# Tuning a minibinder against bacterial HU

The site on the bacterial DNA-binding protein HU poses a mixed chemical problem. Its helices and strands expose hydrophobic side chains that need covering, while lysines and arginines lie close by and the backbone offers hydrogen-bonding groups. Our 72-residue minibinder has to accommodate all of these at once. All structures and binding outcomes here come from a model, and none has been measured.

Target sequence: MNKTELVNAMLEKMPEGTTKKTAEAALNAFVDTVTETLASKEEIALTGFGSFKVSERKARTGRNPQTGETMQIAASTVPGFKAGKKLKDAVNGK

Starting binder: SIEEMFELFEKLAKEFQANPSKEIFQQVVDLKYYLYSAGASKEIRRDAFIQMTMVSIVADAHGYHFFDDDDQ

Backbone model:
């Protein structure tokens, strides 16, 4: 599922009259809010779903899997998601 | 280029969701870090974050974790 497919699925769960443009704006606003919160070094925990936090990585060499060439990955702080137990159980059919 | 690496990221993310494996997951993670460290646009970073969140849900359920220091 990509971003476009996610927006379409969200739209079906939203109130009648919600436009695709509004649904996409809501998703973008959510991502921007999470990003800004994490940029200030705060974590976001959504009970029953998971948490958003930052991962700090030192510079390292990765590999482009399509070409086999090495790619240089500079040191960076990147936002990430960690699924909670309830969400992981749901994905596994529990 | 950043755009080419983003296209590869999206392709591998879809492959992972269809056929989860630790190898593909690591490739997706590396590409996300590359996009952020290489200075990808705000739009590309936002799209990568959304996609990686969906990948992480599946990955965590299979024991593949985005965070290196996760306890297993």
């Amino acid at each position: 599922m990509n971003k476009t497919e996610l927006v379409n699925a969200m739209l079906e769960k939203m109130p009648e009259g919600t436009t695709k443009k509004t649904a996409e704006a809501a998703l973008n606003a959510f991502v921007d809010t999470v990003t800004e919160t994490l940029a200030s070094k705060e974590e976001i925990a959504l009970t029953g779903f998971g948490s958003f936090k930052v991962s700090e990585r030192k510079a390292r060499t990765g590999r482009n899997p399509q070409t086999g060439e090495t790619m240089q990955i500079a040191a960076s702080t990147v936002p990430g998601f960690k699924a909670g137990k309830k969400l992981k159980d749901a994905v596994n059919g529990k | 280029s950043i755009e080419e690496m983003f296209e590869l990221f999206e392709k591998l993310a879809k492959e992972f969701q269809a056929n989860p494996s630790k190898e593909i997951f690591q490739q997706v993670v590396d590409l996300k870090y590359y996009l952020y460290s290489a200075g990808a646009s705000k739009e590309i970073r936002r799209d990568a974050f959304i996609q990686m969140t969906m990948v992480s849900i599946v990955a965590d359920a299979h024991g593949y974790h985005f965070f290196d220091d996760d306890d297993q």

The binder's first two helices meet the target's strands and the loop around target P65. Its third helix lies across the target's helices and nearby phenylalanines, and its tail runs along the strands. Mutations always refer to the binder. Each variant is built on and compared with the incumbent, the best design so far.

## D70N

With D70N in place, the binder is predicted to match the incumbent, here the starting design. Tail residue D70 has no stable partner, and asparagine only grazes target E56, so this charge seems dispensable. The mutation is not kept.

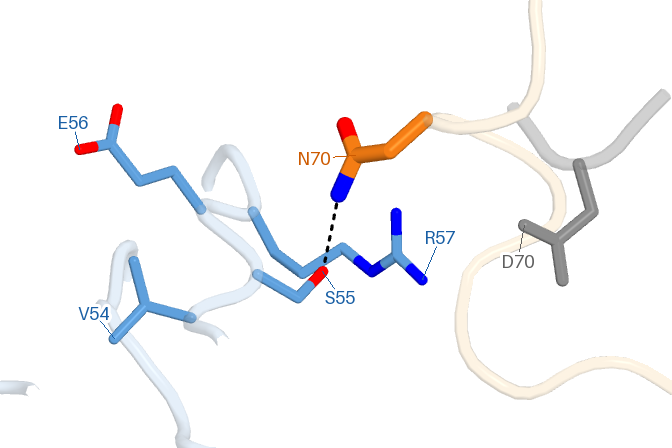
D70N near target E56 and R57, with the old binder overlaid on the new pose, the old side chain gray, the new orange and target residues blue. Dashes in these pictures mark polar contacts in a single prediction; a bond that most other predictions lack is treated as absent in the text.

## A61V

A61V leaves predicted affinity as it is, and is not kept. In helix 3, alanine touches target V91 and makes a backbone hydrogen bond to target N92. Valine keeps V91 and reaches target K88 but loses the bond, plausibly an even trade.

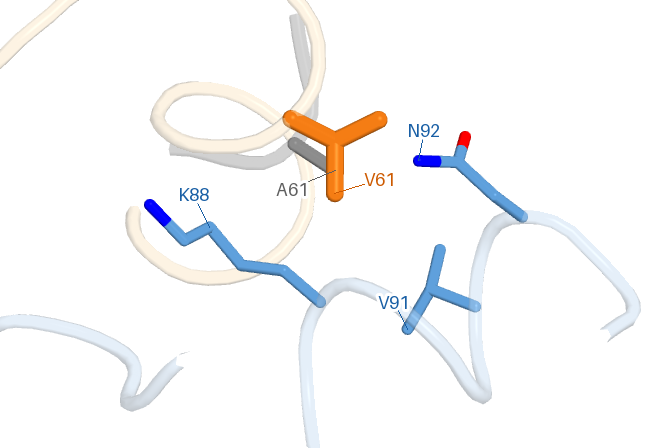
A61V beside target K88, V91 and N92.

## D68G

Variant D68G behaves in the model like the incumbent, which stays. Glycine removes the tail's salt bridge to target R57. An ion pair on a flexible segment may gain little once water and lost mobility are paid for.

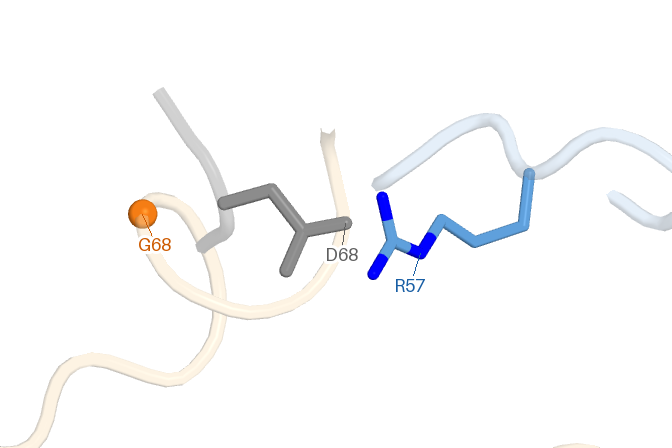
D68G with target R57.

## L8P/L31F/D60N/D70E

L8P/L31F/D60N/D70E appears neutral in the predictions and is set aside. Proline in helix 1 loses target P65, while phenylalanine in helix 2 picks it up and retains target M71. N60 preserves aspartate's hydrogen bond to the backbone of target A83, a job that needs no charge. E70 finds no partner. Gains and losses could be cancelling.

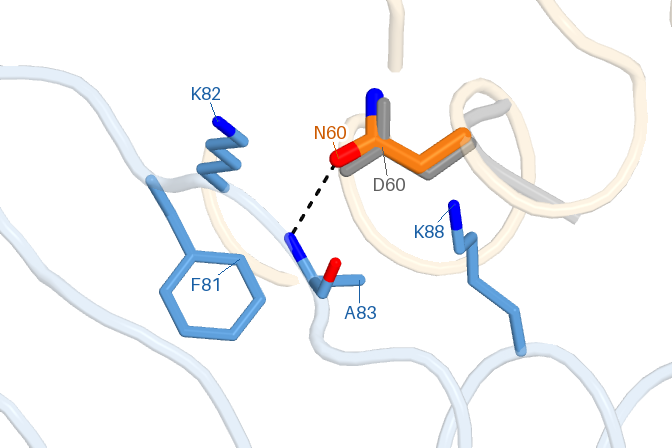
D60N among target F81, K82, A83 and K88.

## T53Y

For T53Y, predicted binding is weaker than the incumbent's, so threonine stays. It sits in helix 3 against target F52 and F81. The tyrosine variant yields no reliable bound structure, but a reasonable inference is that its ring is too large for this space.

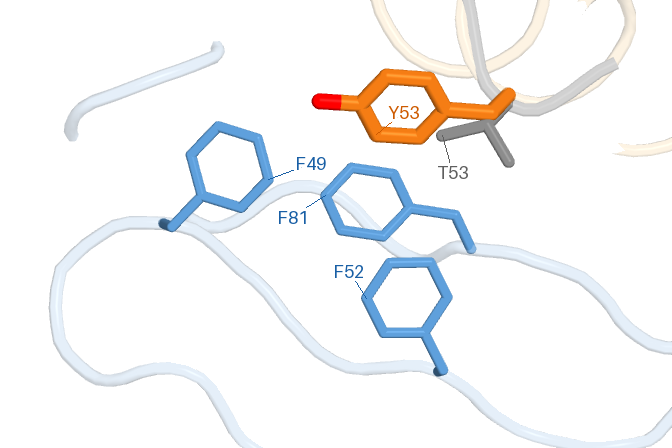
T53Y near target F49, F52 and F81.

## Q17K/Y34A/Y36N/F66H

If Q17K/Y34A/Y36N/F66H is made, binding is expected to be far poorer, and the variant is dropped. Originally Q17 hydrogen-bonds to the backbone of target M1, Y34 covers target M71, Y36 covers target V78 and P79, and F66 lies on target S55 and G80. The model cannot place the variant with confidence. Lost aromatic surface is a plausible cause, though no single mutation can be blamed.

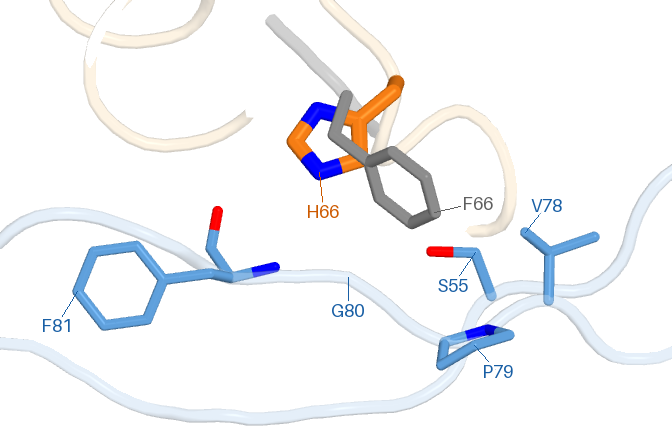
F66H near target S55, V78, P79 and G80.

## Y34R/R46L/S56A/I57V

With Y34R/R46L/S56A/I57V, the binder is predicted to fall far below the incumbent, and is discarded. The mutations remove the ring on target M71 and the salt bridge to target D32, and shrink both side chains at 56 and 57, which rest on target F81. The new binding mode is too uncertain to interpret. Both this variant and the previous one replace Y34, which raises suspicion without proving anything.

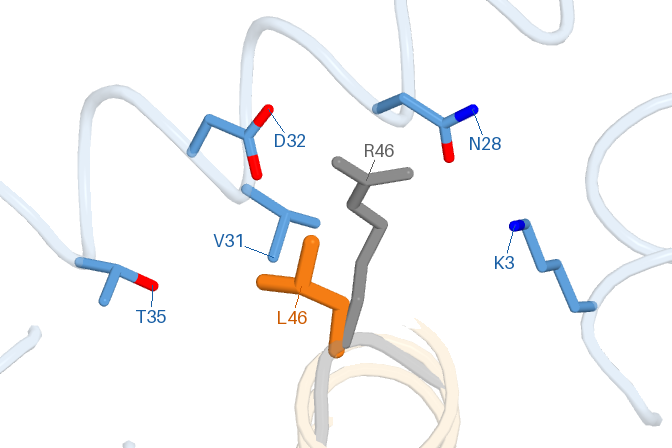
R46L near target K3, N28, V31 and D32, with the variant overlaid on the earlier design's pose.

## K32Y

K32Y improves predicted affinity and becomes the incumbent. Both lysine and tyrosine at this helix 2 position touch target V78 and hydrogen-bond to the backbone of target P79. Binder F66 now reaches V78 too. A ring probably covers this nonpolar patch better than a flexible, charged chain, and it removes a positive charge near a basic target.

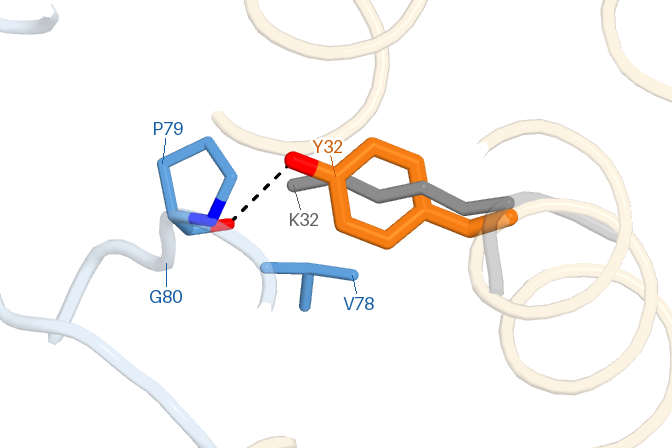
K32Y against target V78, P79 and G80.

## V29W/Y36I

Variant V29W/Y36I is modelled as a compromised binder and is rejected. Tryptophan, like valine, only brushes target R57. Isoleucine keeps target V78 but loses tyrosine's contact with target P79, and binder F66 slips off target S55 and V78. Thinner coverage of these strands may explain the drop.

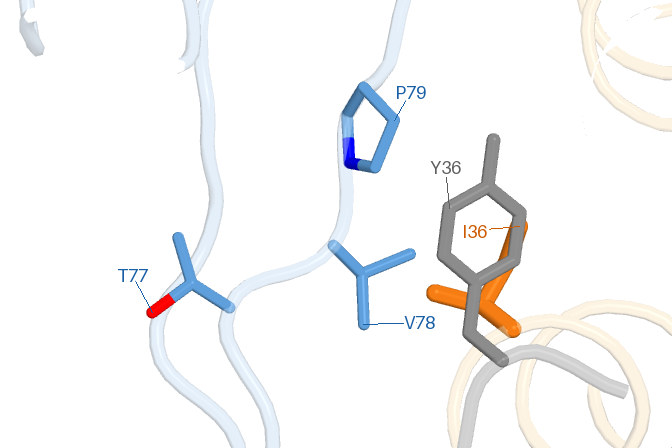
Y36I beside target T77, V78 and P79.

## Q27R/M54F

By the model's estimate, Q27R/M54F compromises binding, so the incumbent stands. Arginine retains the contact with target P65 but brings positive charge toward a basic region. In helix 3, phenylalanine trades methionine's contacts with target M1 and N2 for target L6, and binder Q17 loses its hydrogen bond to M1. Either mutation could be responsible.

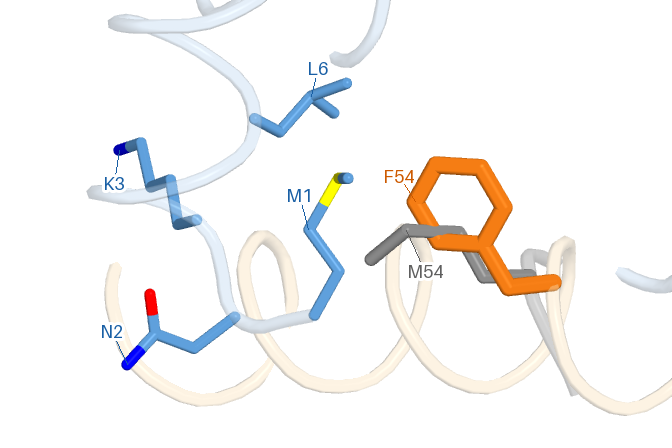
M54F among target M1, N2, K3 and L6.

## Q51D/A61L

Predicted binding of Q51D/A61L is weaker than the incumbent's, and neither mutation is kept. The shorter aspartate gives up glutamine's hydrogen bond to the backbone of target M1. Leucine still touches target K88 and V91 but loses the backbone bond to target N92. Valine lost that bond without a predicted penalty, so I would suspect Q51D or leucine's extra bulk.

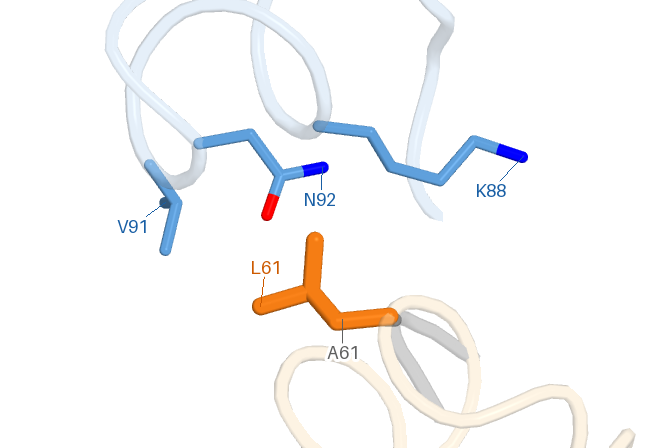
A61L beside target K88, V91 and N92.

## L31N/Y36H/S37I/A61L

If L31N/Y36H/S37I/A61L is made, binding is likely to be far poorer in the model, and the incumbent remains. Asparagine leaves target M71 for P65, histidine loses target P79, and leucine again lacks the bond to target N92. Isoleucine spreads from target A74 onto I73 and S76, evidently without making up the deficit. Every variant replacing Y36 has fared worse, though always alongside other mutations.

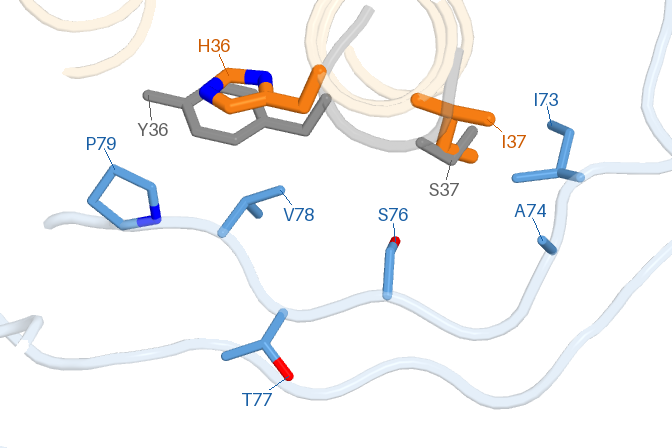
S37I and Y36H along target I73, A74, S76, V78 and P79.

## L31Y/Y33L

With L31Y/Y33L, the binder is predicted to equal the incumbent, and it is not adopted. Y31 keeps target M71, adds target P65 and hydrogen-bonds to target N64. L33 still touches target R57 and V78 but cannot make tyrosine's hydrogen bond to target S55. The effects may offset each other, but tyrosine at 33 does not look essential.

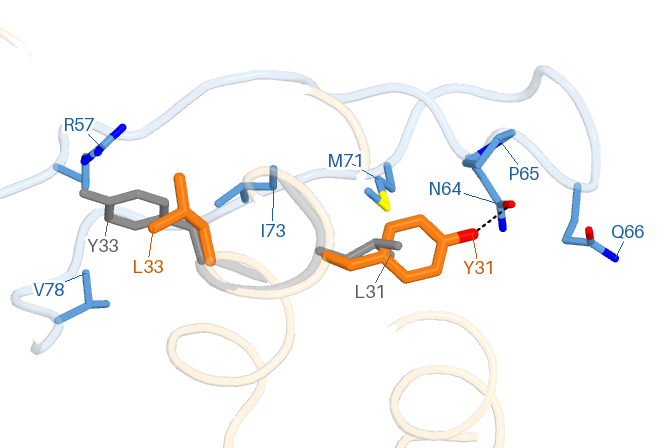
Y33L and L31Y with target R57, N64, P65, M71 and V78.

## D30W/F49W

D30W/F49W weakens predicted affinity and is dropped. W30 spreads over target G62 through P65, M71 and I73, but forfeits the salt bridge to target R60. W49 meets the same target residues as phenylalanine: V31, V34, F52 and P79. Meanwhile binder L31 loses target M71 and binder I50 loses target L27. The bulky rings may displace their neighbors, so touching more residues need not help.

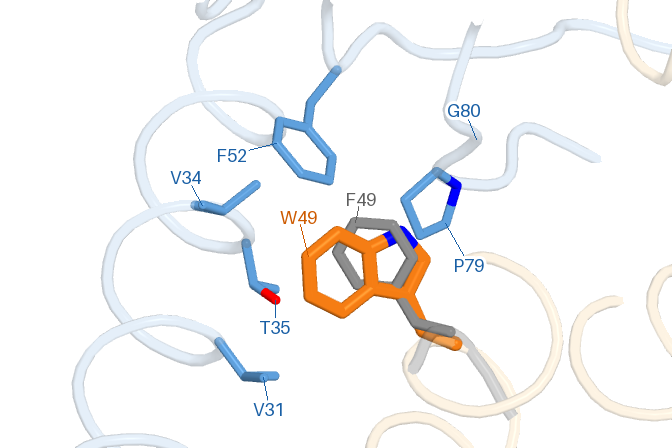
F49W among target V31, V34, F52 and P79.

## Y32P/D70N

Variant Y32P/D70N comes out of the model as a poorer binder and is not kept. Proline hardly reaches target V78, loses the hydrogen bond to target P79 and probably distorts helix 2. N70 has no lasting contact. Since D70N alone was neutral earlier, proline is the likely cause.

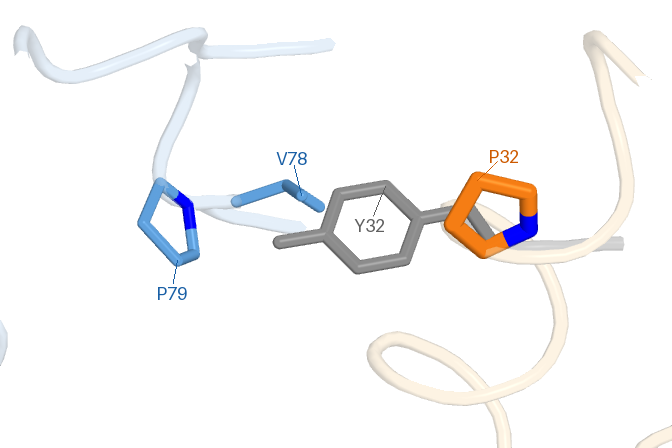
Y32P beside target V78 and P79.

## Y33E/M54Y

Y33E/M54Y appears neutral for predicted binding, leaving the incumbent in place. Glutamate exchanges tyrosine's contacts with target S55 and V78 for salt bridges to target R57 and R60. Y54 keeps target M1 but loses N2, and other helix 3 contacts with target L27 and V31 fall away. A gain at one site could be hiding a loss at the other.

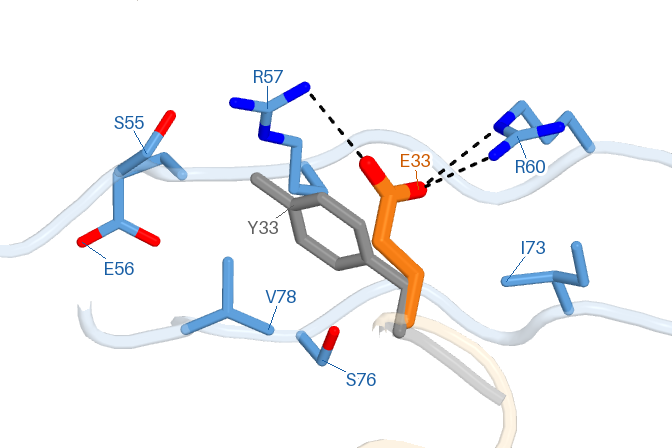
Y33E with target S55, R57, R60 and V78.

## Y33D/R46E/D47E/D71L

Y33D/R46E/D47E/D71L is predicted to bind more strongly than the incumbent and replaces it. D33 gives up the hydrogen bond to target S55 and forms salt bridges with target R57 and R60, while binder F66 gains target R57 and P79. E46 escapes arginine's repulsion with target K3, but turns a salt bridge with target D32 into a like-charge encounter. E47 touches K3 without the earlier salt bridge, and L71, like the aspartate before it, has no stable partner.

A more negative binder may suit this basic surface. Still, no mutation is isolated, and E33 made the same bridges in a variant that only tied.

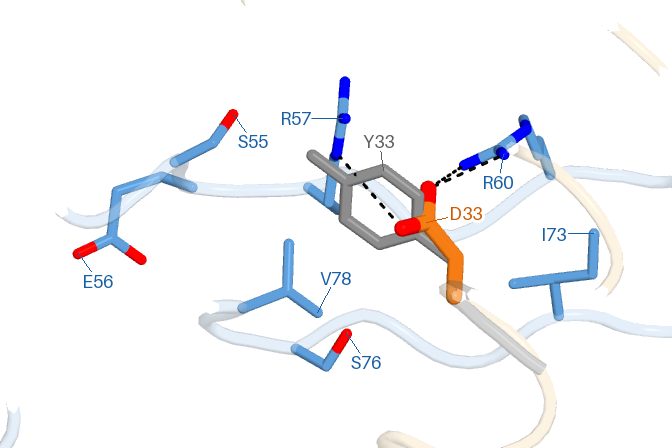
Y33D with target S55, R57, R60 and V78.

## Q26R/S37A

If Q26R/S37A is made, binding is expected to be better, and both helix 2 mutations are carried forward. Arginine loses glutamine's glancing contact with target R60, and alanine touches target A74 just as serine does. The contacts do not explain the gain. Both new residues favor helices, which might contribute.

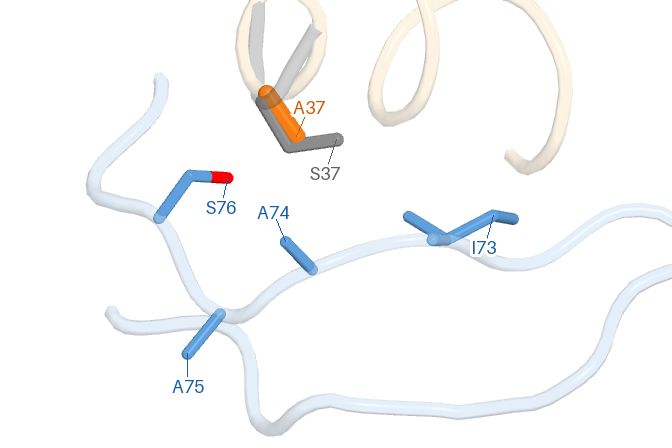
S37A near target I73, A74 and S76.

## A37S/H65G

With A37S/H65G, the binder is predicted to outperform the incumbent and takes its place. The restored serine touches target A74 and hydrogen-bonds to its backbone. Neither histidine nor glycine at 65 holds a target contact, yet binder F67 gains target V54 and binder L71 gains a backbone hydrogen bond to target R57. Glycine may let the tail settle along the strand, although its effect cannot be separated from serine's.

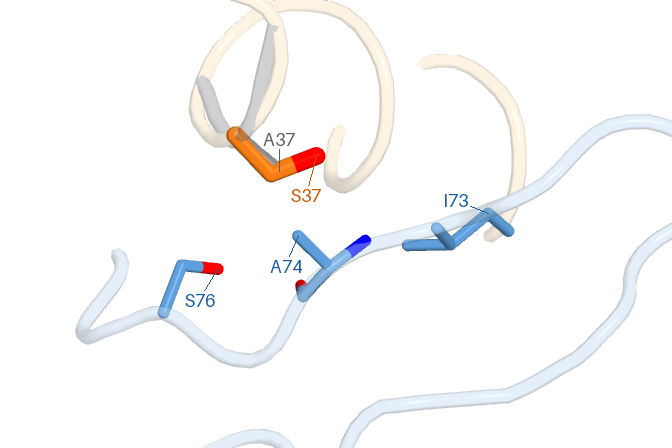
A37S near target I73, A74 and S76.

## The resulting design

The best design carries Q26R/K32Y/Y33D/R46E/D47E/H65G/D71L. It is predicted to bind far better than the start, with a confidently modelled interface.

Final binder: SIEEMFELFEKLAKEFQANPSKEIFRQVVDLYDYLYSAGASKEIREEAFIQMTMVSIVADAHGYGFFDDDLQ

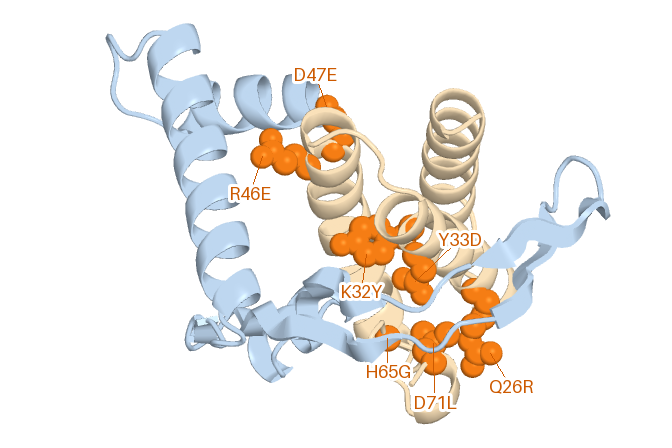
The final complex, with the target pale blue, the binder pale orange and side chains that differ from the start as orange spheres.

## What HU wants from a binder

The predictions favor aromatic cover over target V78 and P79, supplied by binder Y32, Y36 and F66, with F67 extending along the neighboring strands. Tyrosine at 32 has the clearest support, since it helps on its own. Acidic side chains at binder 30 and 33 suit target R57 and R60, though that evidence comes from combined mutations.

On helix 3, the modelled interface rests on nonpolar F49, I50, M54 and I57, with a compact T53 against target F52 and F81. Binder S37 and D60 provide short polar groups that hydrogen-bond to the target's backbone. In the tail, glycine at 65 accompanies a better predicted fit, while the charges at 68 and 70 seem optional.

The predictions argue against a large ring at 53 and proline at 32. More tentatively, they discourage replacing Y34 or Y36, putting tryptophan at 30 and 49 together, or placing leucine at 61.